# Substitutions in a nanobody against a PhzF family protein

The target is a PhzF family phenazine biosynthesis protein from Pseudomonadota.

Target sequence: MTTRRFLQLDVFSARPGSGNPLAVVLDAQGLDDAAMQAIARWTKLPETTFVFPAESTHSSYRLRMFSPQKEVPFAGHPSVGTAHAVLEAGLAAPQDGVLVQDGIAGRLPLRVEQRGGNRSIAIRTPRARVAEQVDANDPRLRDALQGWPLGTLPPALMDGGRTWWVVELASEAALRGLQPDWDAIAGLAESTGSMGVFAYARAGAPGANDLAVR

Starting nanobody, numbered sequentially along the chain: EVQLVESGGGLVRAGGSLRLSCAASLRVFSNSGNTAGWFRQDPGKEREFVAAILLAFSLVSYPDSVKGRFTISKDNARNAVYLQMNNLKPEDTAVYYCAVGRGRIASPEDVDYWGQGTQVTVSS

Predicted structure:
């Protein structure tokens, strides 16, 4: 009988209960697509990730991501949360501070930093360009950003190999307290061909920020 | 009506092992949507999560305090769930409760059915 380690994490911030919940199945080898989809439905969380051993020396591990309804090719917070779980379980180690996840959307490098017992994991993307900058009242963004306490910078569709709507919030507290409408964000992603929304807030002290990833 | 009955508790010296069993009055351990688990309780404290298994896919989860020492498993033939406790420490002394829920069980609020409990005492 094969048992499989299962974790639930809050990814959005370091504070418990203030982030995006993520379920991680660390020992997924042998699960088929139907089983992974059924587990994701059972968790009822926005995403559930499934970790497999690396198939080459060019990656640290493989993963697949599922919402309760379907497989998702890539999502930011599941990538960050899974990297944390892999490190805590000792399933991989960074090389020169980098982990490489291998997903169905390709390989993704993640930067791992250790500061005073705290771990920071960030997605490294290619240089990004502004594909489109819009007013905060743009009709496409309305449902996804409804009720969000926005900062002063206009929302932008950023293209760094994958496209993201990048949205500034008014404060770190606003970011930590954010209650996203995930269905509206998914609708925005599909209608604009983007990966979703990347929300951030500027802090008063350099190096104190971790950016939330979605 | 679901009833859960624990057994296998007792007195053991530090470093020793015990195996707890949980038997159900119905086929709750055969239901693919159920999660089974174990909680423990010190006098005057809330019940603490110890282990869980999603029965359909054998997904297991443990807190750091018992990880590597305790193992949850199921036996479909006996309609039972077990907790193997190795390298026991005095702080593992508690009443251990079998638990079942229809979703994830990570806190007492998630539990649909509780057993009566079995005492585990670890002496130095």
């Amino acid at each position: 009988m094969t048992t499989r380690r299962f974790l639930q994490l809050d990814v959005f911030s370091a504070r418990p209960g203030s982030g995006n919940p993520l379920a991680v199945v660390l020992d997924a080898q042998g699960l088929d697509d139907a089983a992974m989809q059924a587990i994701a439905r059972w968790t009822k969380l926005p995403e559930t990730t499934f970790v497999f051993p690396a198939e080459s020396t060019h990656s640290s591990y493989r993963l697949r991501m599922f919402s309760p309804q379907k497989e998702v090719p890539f999502a930011g917070h599941p990538s960050v949360g899974t990297a944390h779980a892999v490190l805590e379980a000792g399933l991989a180690a960074p090389q020169d501070g980098v982990l490489v996840q291998d997903g169905i959307a390709g390989r993704l490098p993640l930067r791992v930093e250790q500061r005073g017992g705290n771990r920071s994991i960030a997605i490294r993307t290619p240089r990004a360009r502004v594909a489109e900058q819009v007013d905060a009242n743009d009709p496409r963004l309305r449902d996804a950003l409804q009720g969000w306490p926005l900062g002063t910078l206009p929302p932008a569709l950023m293209d760094g190999g994958r496209t993201w709507w990048v949205v500034e919030l008014a404060s770190e507290a606003a970011l930590r307290g954010l209650q996203p409408d995930w269905d509206a964000i998914a609708g925005l992603a599909e209608s604009t061909g983007s990966m979703g929304v990347f929300a951030y807030a500027r802090a008063g002290a350099p190096g104190a920020n971790d950016l939330a990833v979605r | 009506e679901v009833q859960l009955v624990e057994s296998g508790g007792g007195l053991v010296r530090a470093g020793g092992s015990l195996r707890l069993s949980c038997a159900a009055s119905l086929r709750v351990f055969s239901n693919s949507g159920n999660t089974a688990g174990w909680f423990r309780q010190d006098p005057g404290k809330e019940r603490e999560f110890v282990a869980a298994i999603l029965l359909a896919f054998s997904l297991v989860s443990y807190p750091d305090s018992v990880k590597g020492r305790f193992t949850i498993s199921k036996d479909n033939a006996r309609n039972a769930v077990y907790l193997q406790m190795n390298n026991l420490k005095p702080e593992d002394t508690a009443v251990y409760y079998c638990a079942v829920g229809r979703g994830r069980i990570a806190s007492p609020e998630d539990v649909d059915y509780w057993g009566q409990g079995t005492q585990v005492t670890v002496s130095s």

All structures and outcomes here are computer predictions of the interface, with nothing measured in a laboratory.

1. What happens when V60Y puts an aromatic ring into the binder's CDR2? The modelled interaction gets much weaker than that of the starting design, which remains the reference, or best design so far. Binder Val60 rests against target Thr3 and forms backbone hydrogen bonds with target Arg4 and Phe6. With tyrosine, no reliable complex is predicted, perhaps because the ring is too large where the two backbones run so close.

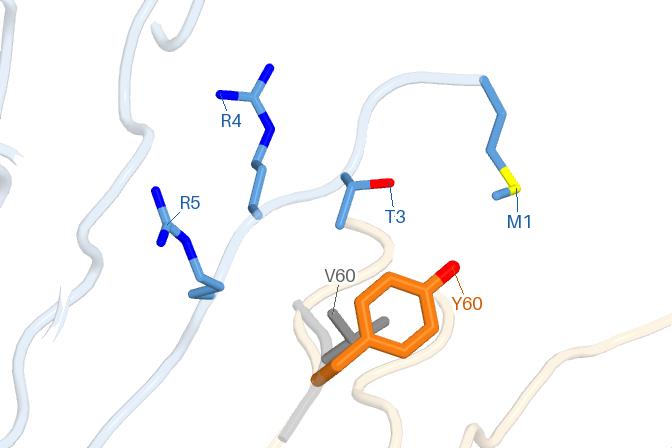
V60Y is shown with the old side chain gray, the new one orange, and target Met1, Thr3, Arg4 and Arg5 blue. These views use one predicted model apiece and draw its polar contacts as dashes; the description keeps to bonds found in a majority of the models.

2. And how does S61L fare, one position along? It is predicted to be damaging and is dropped. The binder's small, polar Ser61 lies against target Phe6. Leucine might seem a natural partner for that ring, but the variant cannot be placed with confidence, which suggests limited room.

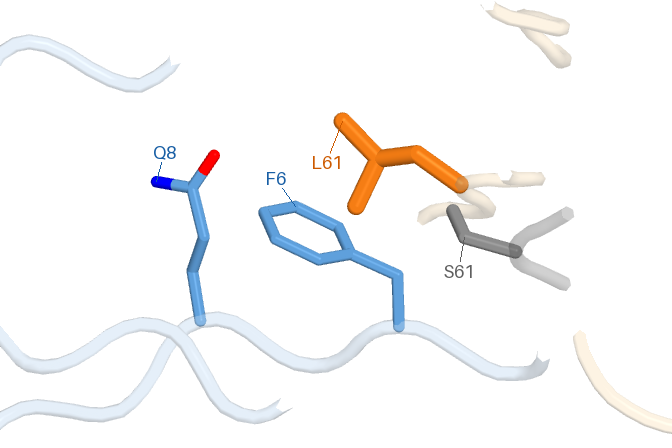
S61L is shown with target Phe6 and Gln8.

3. What of G33V/T35A/L59D/S61A, spread over CDR1 and CDR2? The variant is far inferior by the score, so the reference stands. Binder Gly33 and Thr35 only graze target Trp42 and binder Ser61 meets target Phe6, while binder Leu59 nestles among target Arg4, Phe6, Val25 and Ile39. After the substitutions, no dependable arrangement emerges. Burying aspartate in that largely nonpolar patch is a plausible cause, though this step cannot separate the four changes.

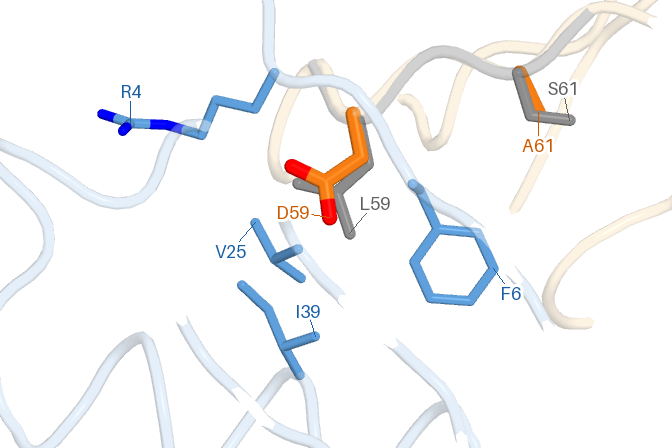
L59D and S61A are shown with target Arg4, Phe6, Val25 and Ile39, with the variant laid onto the earlier design's pose.

4. What does proline do in CDR2, as L54P? The prediction is that it does severe damage, and it is discarded. Binder Leu54 leans on target Trp42, whereas the proline variant finds no convincing position on the target. Proline has less reach and restricts the backbone, and either property could be responsible.

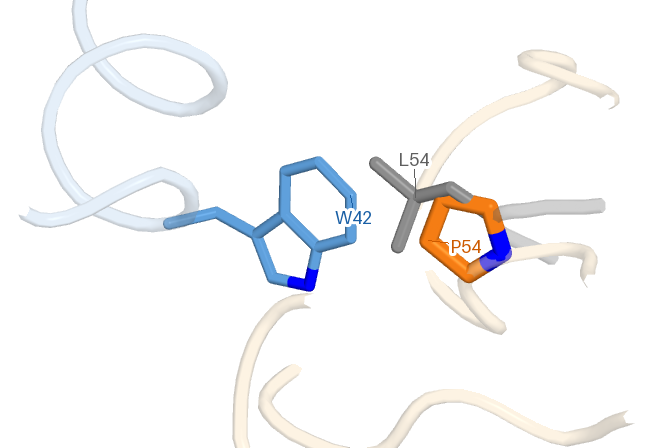
L54P is shown with target Trp42.

5. What does proline do in CDR3, as R104P? The modelled interaction gets stronger, and this variant becomes the reference. Binder Arg104 lies against target Phe6, Trp42 and Leu45, and hydrogen-bonds to target Gln8 and the backbone of target Thr43. Pro104 keeps only the contact with target Trp42, so the contacts do not explain the gain. Proline may steady a useful loop shape.

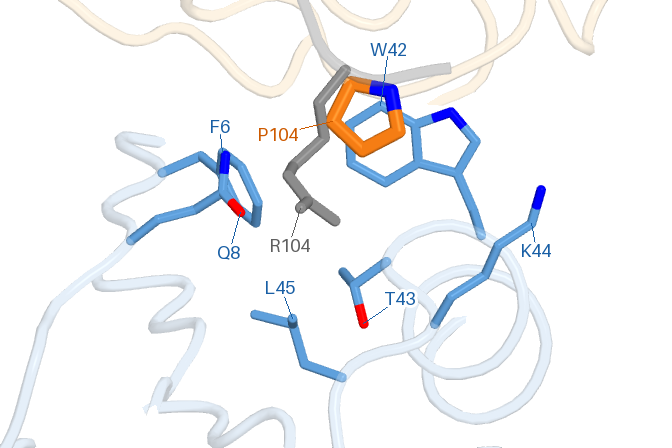
R104P is shown with target Phe6, Gln8, Trp42, Thr43, Lys44 and Leu45.

6. How does a long, charged side chain fare in CDR2, with S61R? By the score it is far inferior, and serine stays. Where binder Ser61 sits against target Phe6, arginine leaves no trustworthy complex to inspect. Both a nonpolar and a charged replacement have now lost ground, which points to size as the likely problem.

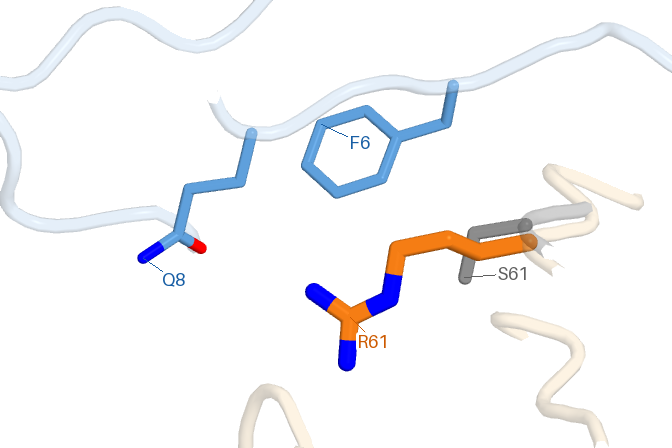
S61R is shown with target Phe6 and Gln8.

7. What if binder position 54 turns aromatic, with L54F? This is predicted to be advantageous and is carried forward. Phe54 contacts target Trp42 as leucine did, and its flat ring may suit the indole better. The neighbours adjust too: binder Thr35 gains a hydrogen bond to that tryptophan, and binder Leu59 now reaches it.

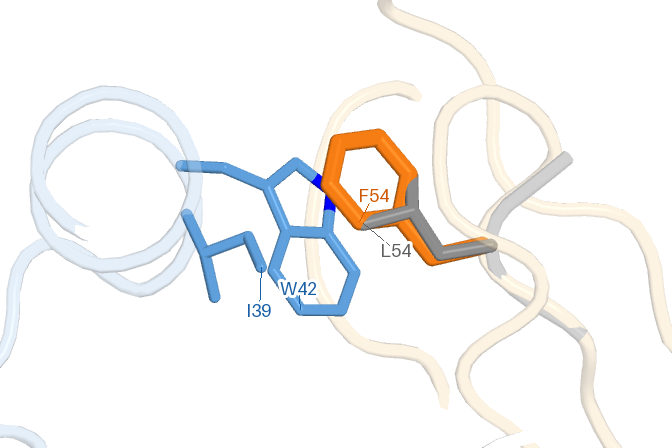
L54F is shown with target Ile39 and Trp42.

8. What comes of N31D/S32P/G33D/A106G, in CDR1 and CDR3? The result is superior by the score and becomes the reference. Binder Gly33 only skims target Trp42, but Asp33 hydrogen-bonds to it through the backbone. Binder positions 31 and 32 make no lasting contact before or after, and position 106 loses a faint touch on target Gln8. A reshaped CDR1 may be helping, but no single substitution can take the credit.

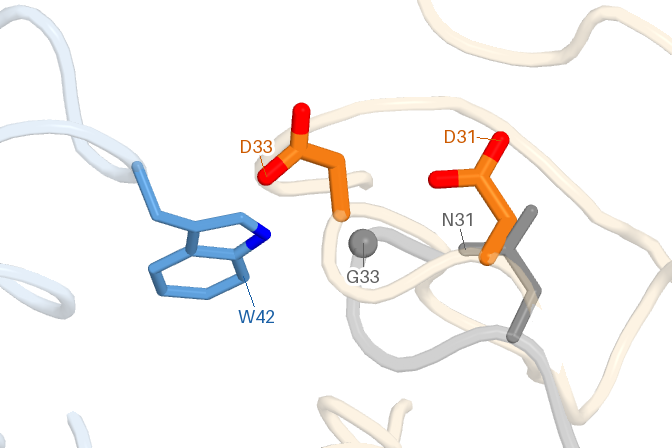
G33D and N31D are shown with target Trp42.

9. What about a branched aliphatic side chain in CDR2, with F54I? The modelled interaction gets much weaker, so phenylalanine stays. Ile54 still meets target Trp42 and adds target Phe6, while binder Pro32, Phe57 and Ser61 pick up contacts of their own. However, binder Asp33 and Thr35 lose their hydrogen bonds to target Trp42, and Thr35 no longer rests against it. The fit around this tryptophan seems to matter more than the added contacts.

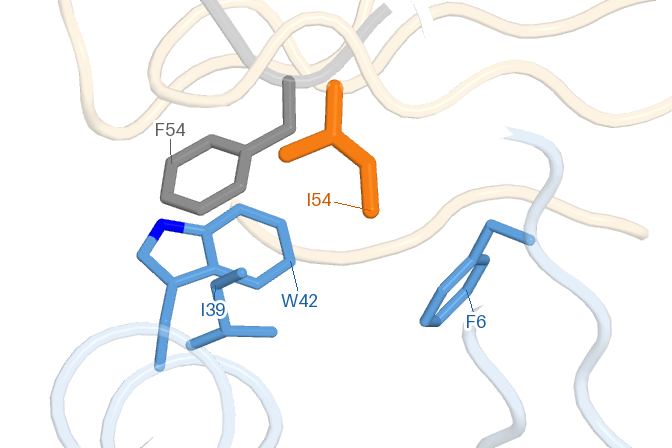
F54I is shown with target Phe6, Ile39 and Trp42.

10. How does the mostly conservative set F57Y/S58T/L59I/G103N fare? It is predicted to be very damaging and is set aside. Binder Tyr57 keeps the phenylalanine's contacts with target Ala35, Ala38 and Ile39 and adds target Leu31, while binder Thr58 and Asn103 behave much like their predecessors. Binder Ile59, though, loses the leucine's contacts with target Val25 and Trp42, and the hydrogen bond from binder Asp33 disappears. The different branching at position 59 is a reasonable suspect, but it is not tested alone.

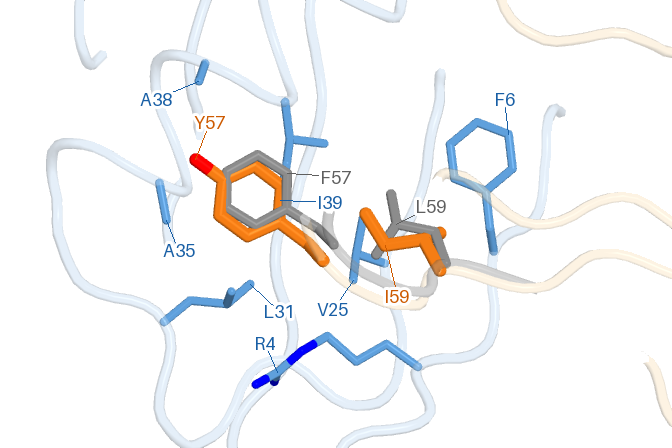
F57Y and L59I are shown with target Arg4, Phe6, Val25, Leu31, Ala35, Ala38 and Ile39.

11. What does a negative charge do in CDR2, as S58E? The variant is inferior by the score and is not kept. Like serine, binder Glu58 touches target Thr3 and pairs its backbone with target Arg4, and it also reaches target Met1. Yet binder Asp33 loses its bond to target Trp42, hinting that a change here can shift how the whole binder sits.

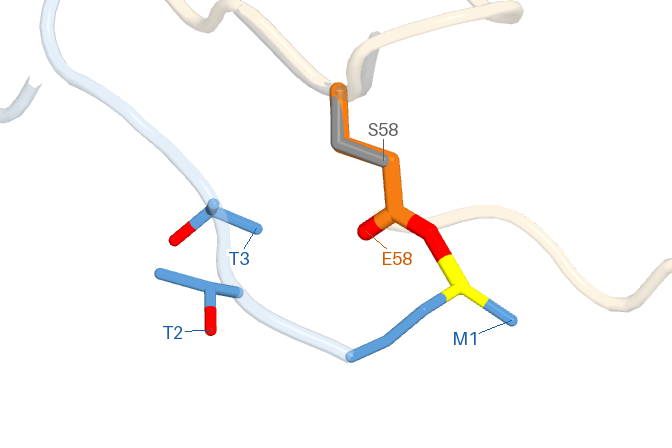
S58E is shown with target Met1, Thr2 and Thr3.

12. What happens with F54Y/F57L/R102F/G103L, across CDR2 and CDR3? The modelled interaction becomes far weaker, and the reference holds. Before the change, binder Phe54 meets target Trp42, and binder Phe57 covers target Ala35, Ala38 and Ile39. Binder Arg102 and Gly103 brush target Lys44, with Gly103 also grazing the tryptophan. The variant's placement is too uncertain to interpret, so the cost could lie in the altered aromatics, the CDR3 changes or both.

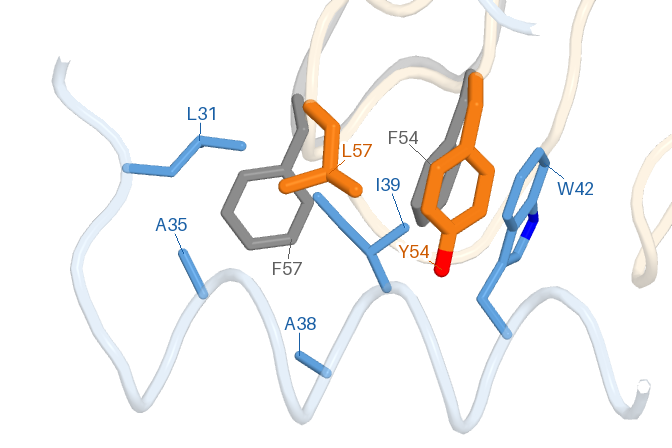
F57L and F54Y are shown with target Leu31, Ala35, Ala38, Ile39 and Trp42, with the variant laid onto the earlier design's pose.

13. What if the CDR3 proline becomes leucine, with P104L? Heavy damage is predicted, and proline is retained. In the current reference, binder Pro104 lies against target Phe6, Trp42 and Thr43. Leucine keeps these and adds target Leu45, but binder Asp33 and Leu59 lose their contacts with target Trp42. Arginine and leucine both reach farther than proline and both fare worse, so compactness or rigidity probably matters here.

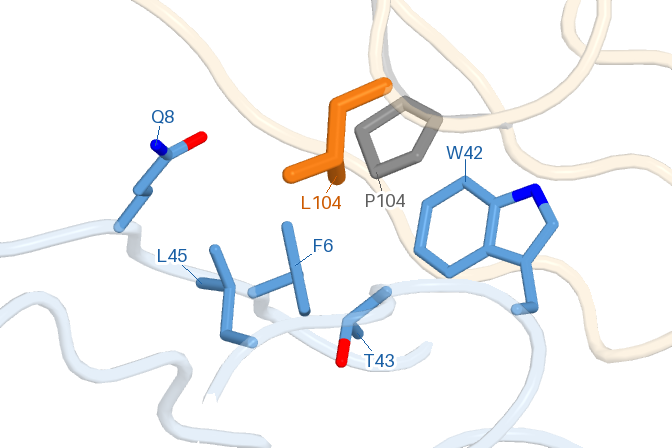
P104L is shown with target Phe6, Gln8, Trp42, Thr43 and Leu45.

14. What follows from restoring four starting residues, with D31N/P32S/F54L/P104R? This design is far inferior by the score, leaving the reference unchanged. Binder Asp31 and Pro32 have no steady partners, whereas binder Phe54 and Pro104 both touch target Trp42. With all four reverted, no credible complex appears. That agrees with steps 5 and 7, although the loss cannot be divided among the substitutions.

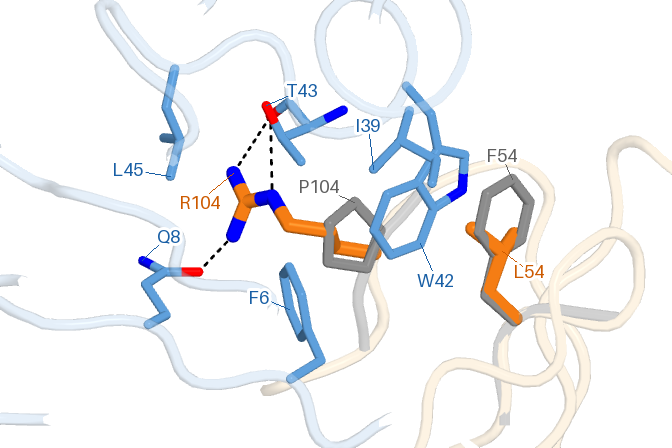
P104R and F54L are shown with target Phe6, Gln8, Ile39, Trp42, Thr43 and Leu45.

15. How does the shorter acid do at binder position 58, with S58D? The modelled interaction gets weaker, and serine stays. Asp58 preserves the contact with target Thr3 and the backbone pairing with target Arg4, and binder Ser61 gains a hydrogen bond to the backbone of target Phe6. As with glutamate, however, binder Asp33 loses its bond to target Trp42, which may account for both results.

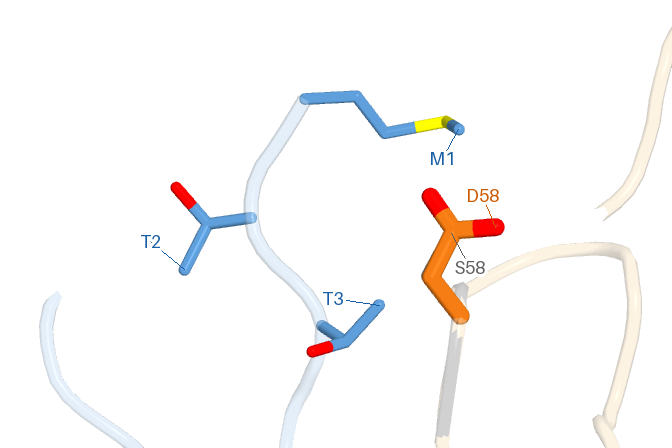
S58D is shown with target Met1, Thr2 and Thr3.

The best design overall comes from step 8 and carries N31D/S32P/G33D/L54F/R104P/A106G. It is far superior to the start by the score, although its interface is predicted with only moderate confidence.

Final sequence: EVQLVESGGGLVRAGGSLRLSCAASLRVFSDPDNTAGWFRQDPGKEREFVAAIFLAFSLVSYPDSVKGRFTISKDNARNAVYLQMNNLKPEDTAVYYCAVGRGPIGSPEDVDYWGQGTQVTVSS

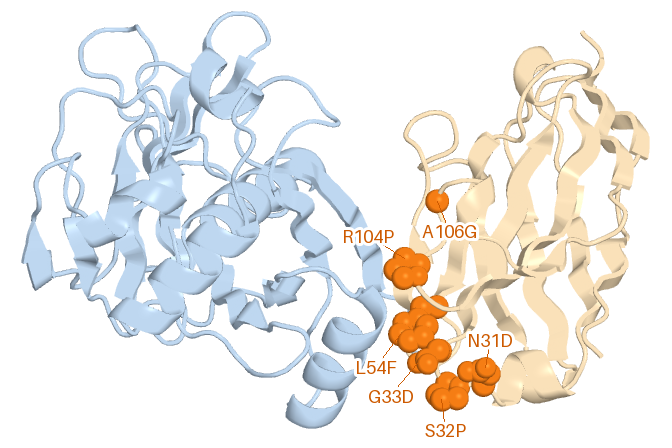
The whole final complex is shown with the target pale blue, the binder pale orange, and side chains that differ from the start as orange spheres.

So what does this target want from a binder? The predictions favor a close fit around target Trp42, with phenylalanine at binder position 54, proline at 104, and hydrogen bonds from binder Thr35 and the Asp33 backbone. They also favor keeping binder Phe57 against the target helix at Ala35, Ala38 and Ile39, and binder Leu59 in the neighbouring nonpolar patch, though these two are only ever changed alongside other positions. Binder Ser58 and Val60 pair with the target's backbone at Arg4 and Phe6, and small side chains are preferred there and at Ser61.

On the binder, the predictions argue against bulk at 60 or 61, acids at 58, proline or isoleucine at 54, and arginine or leucine at 104. They also warn against trading the arrangement around target Trp42 for extra contacts elsewhere.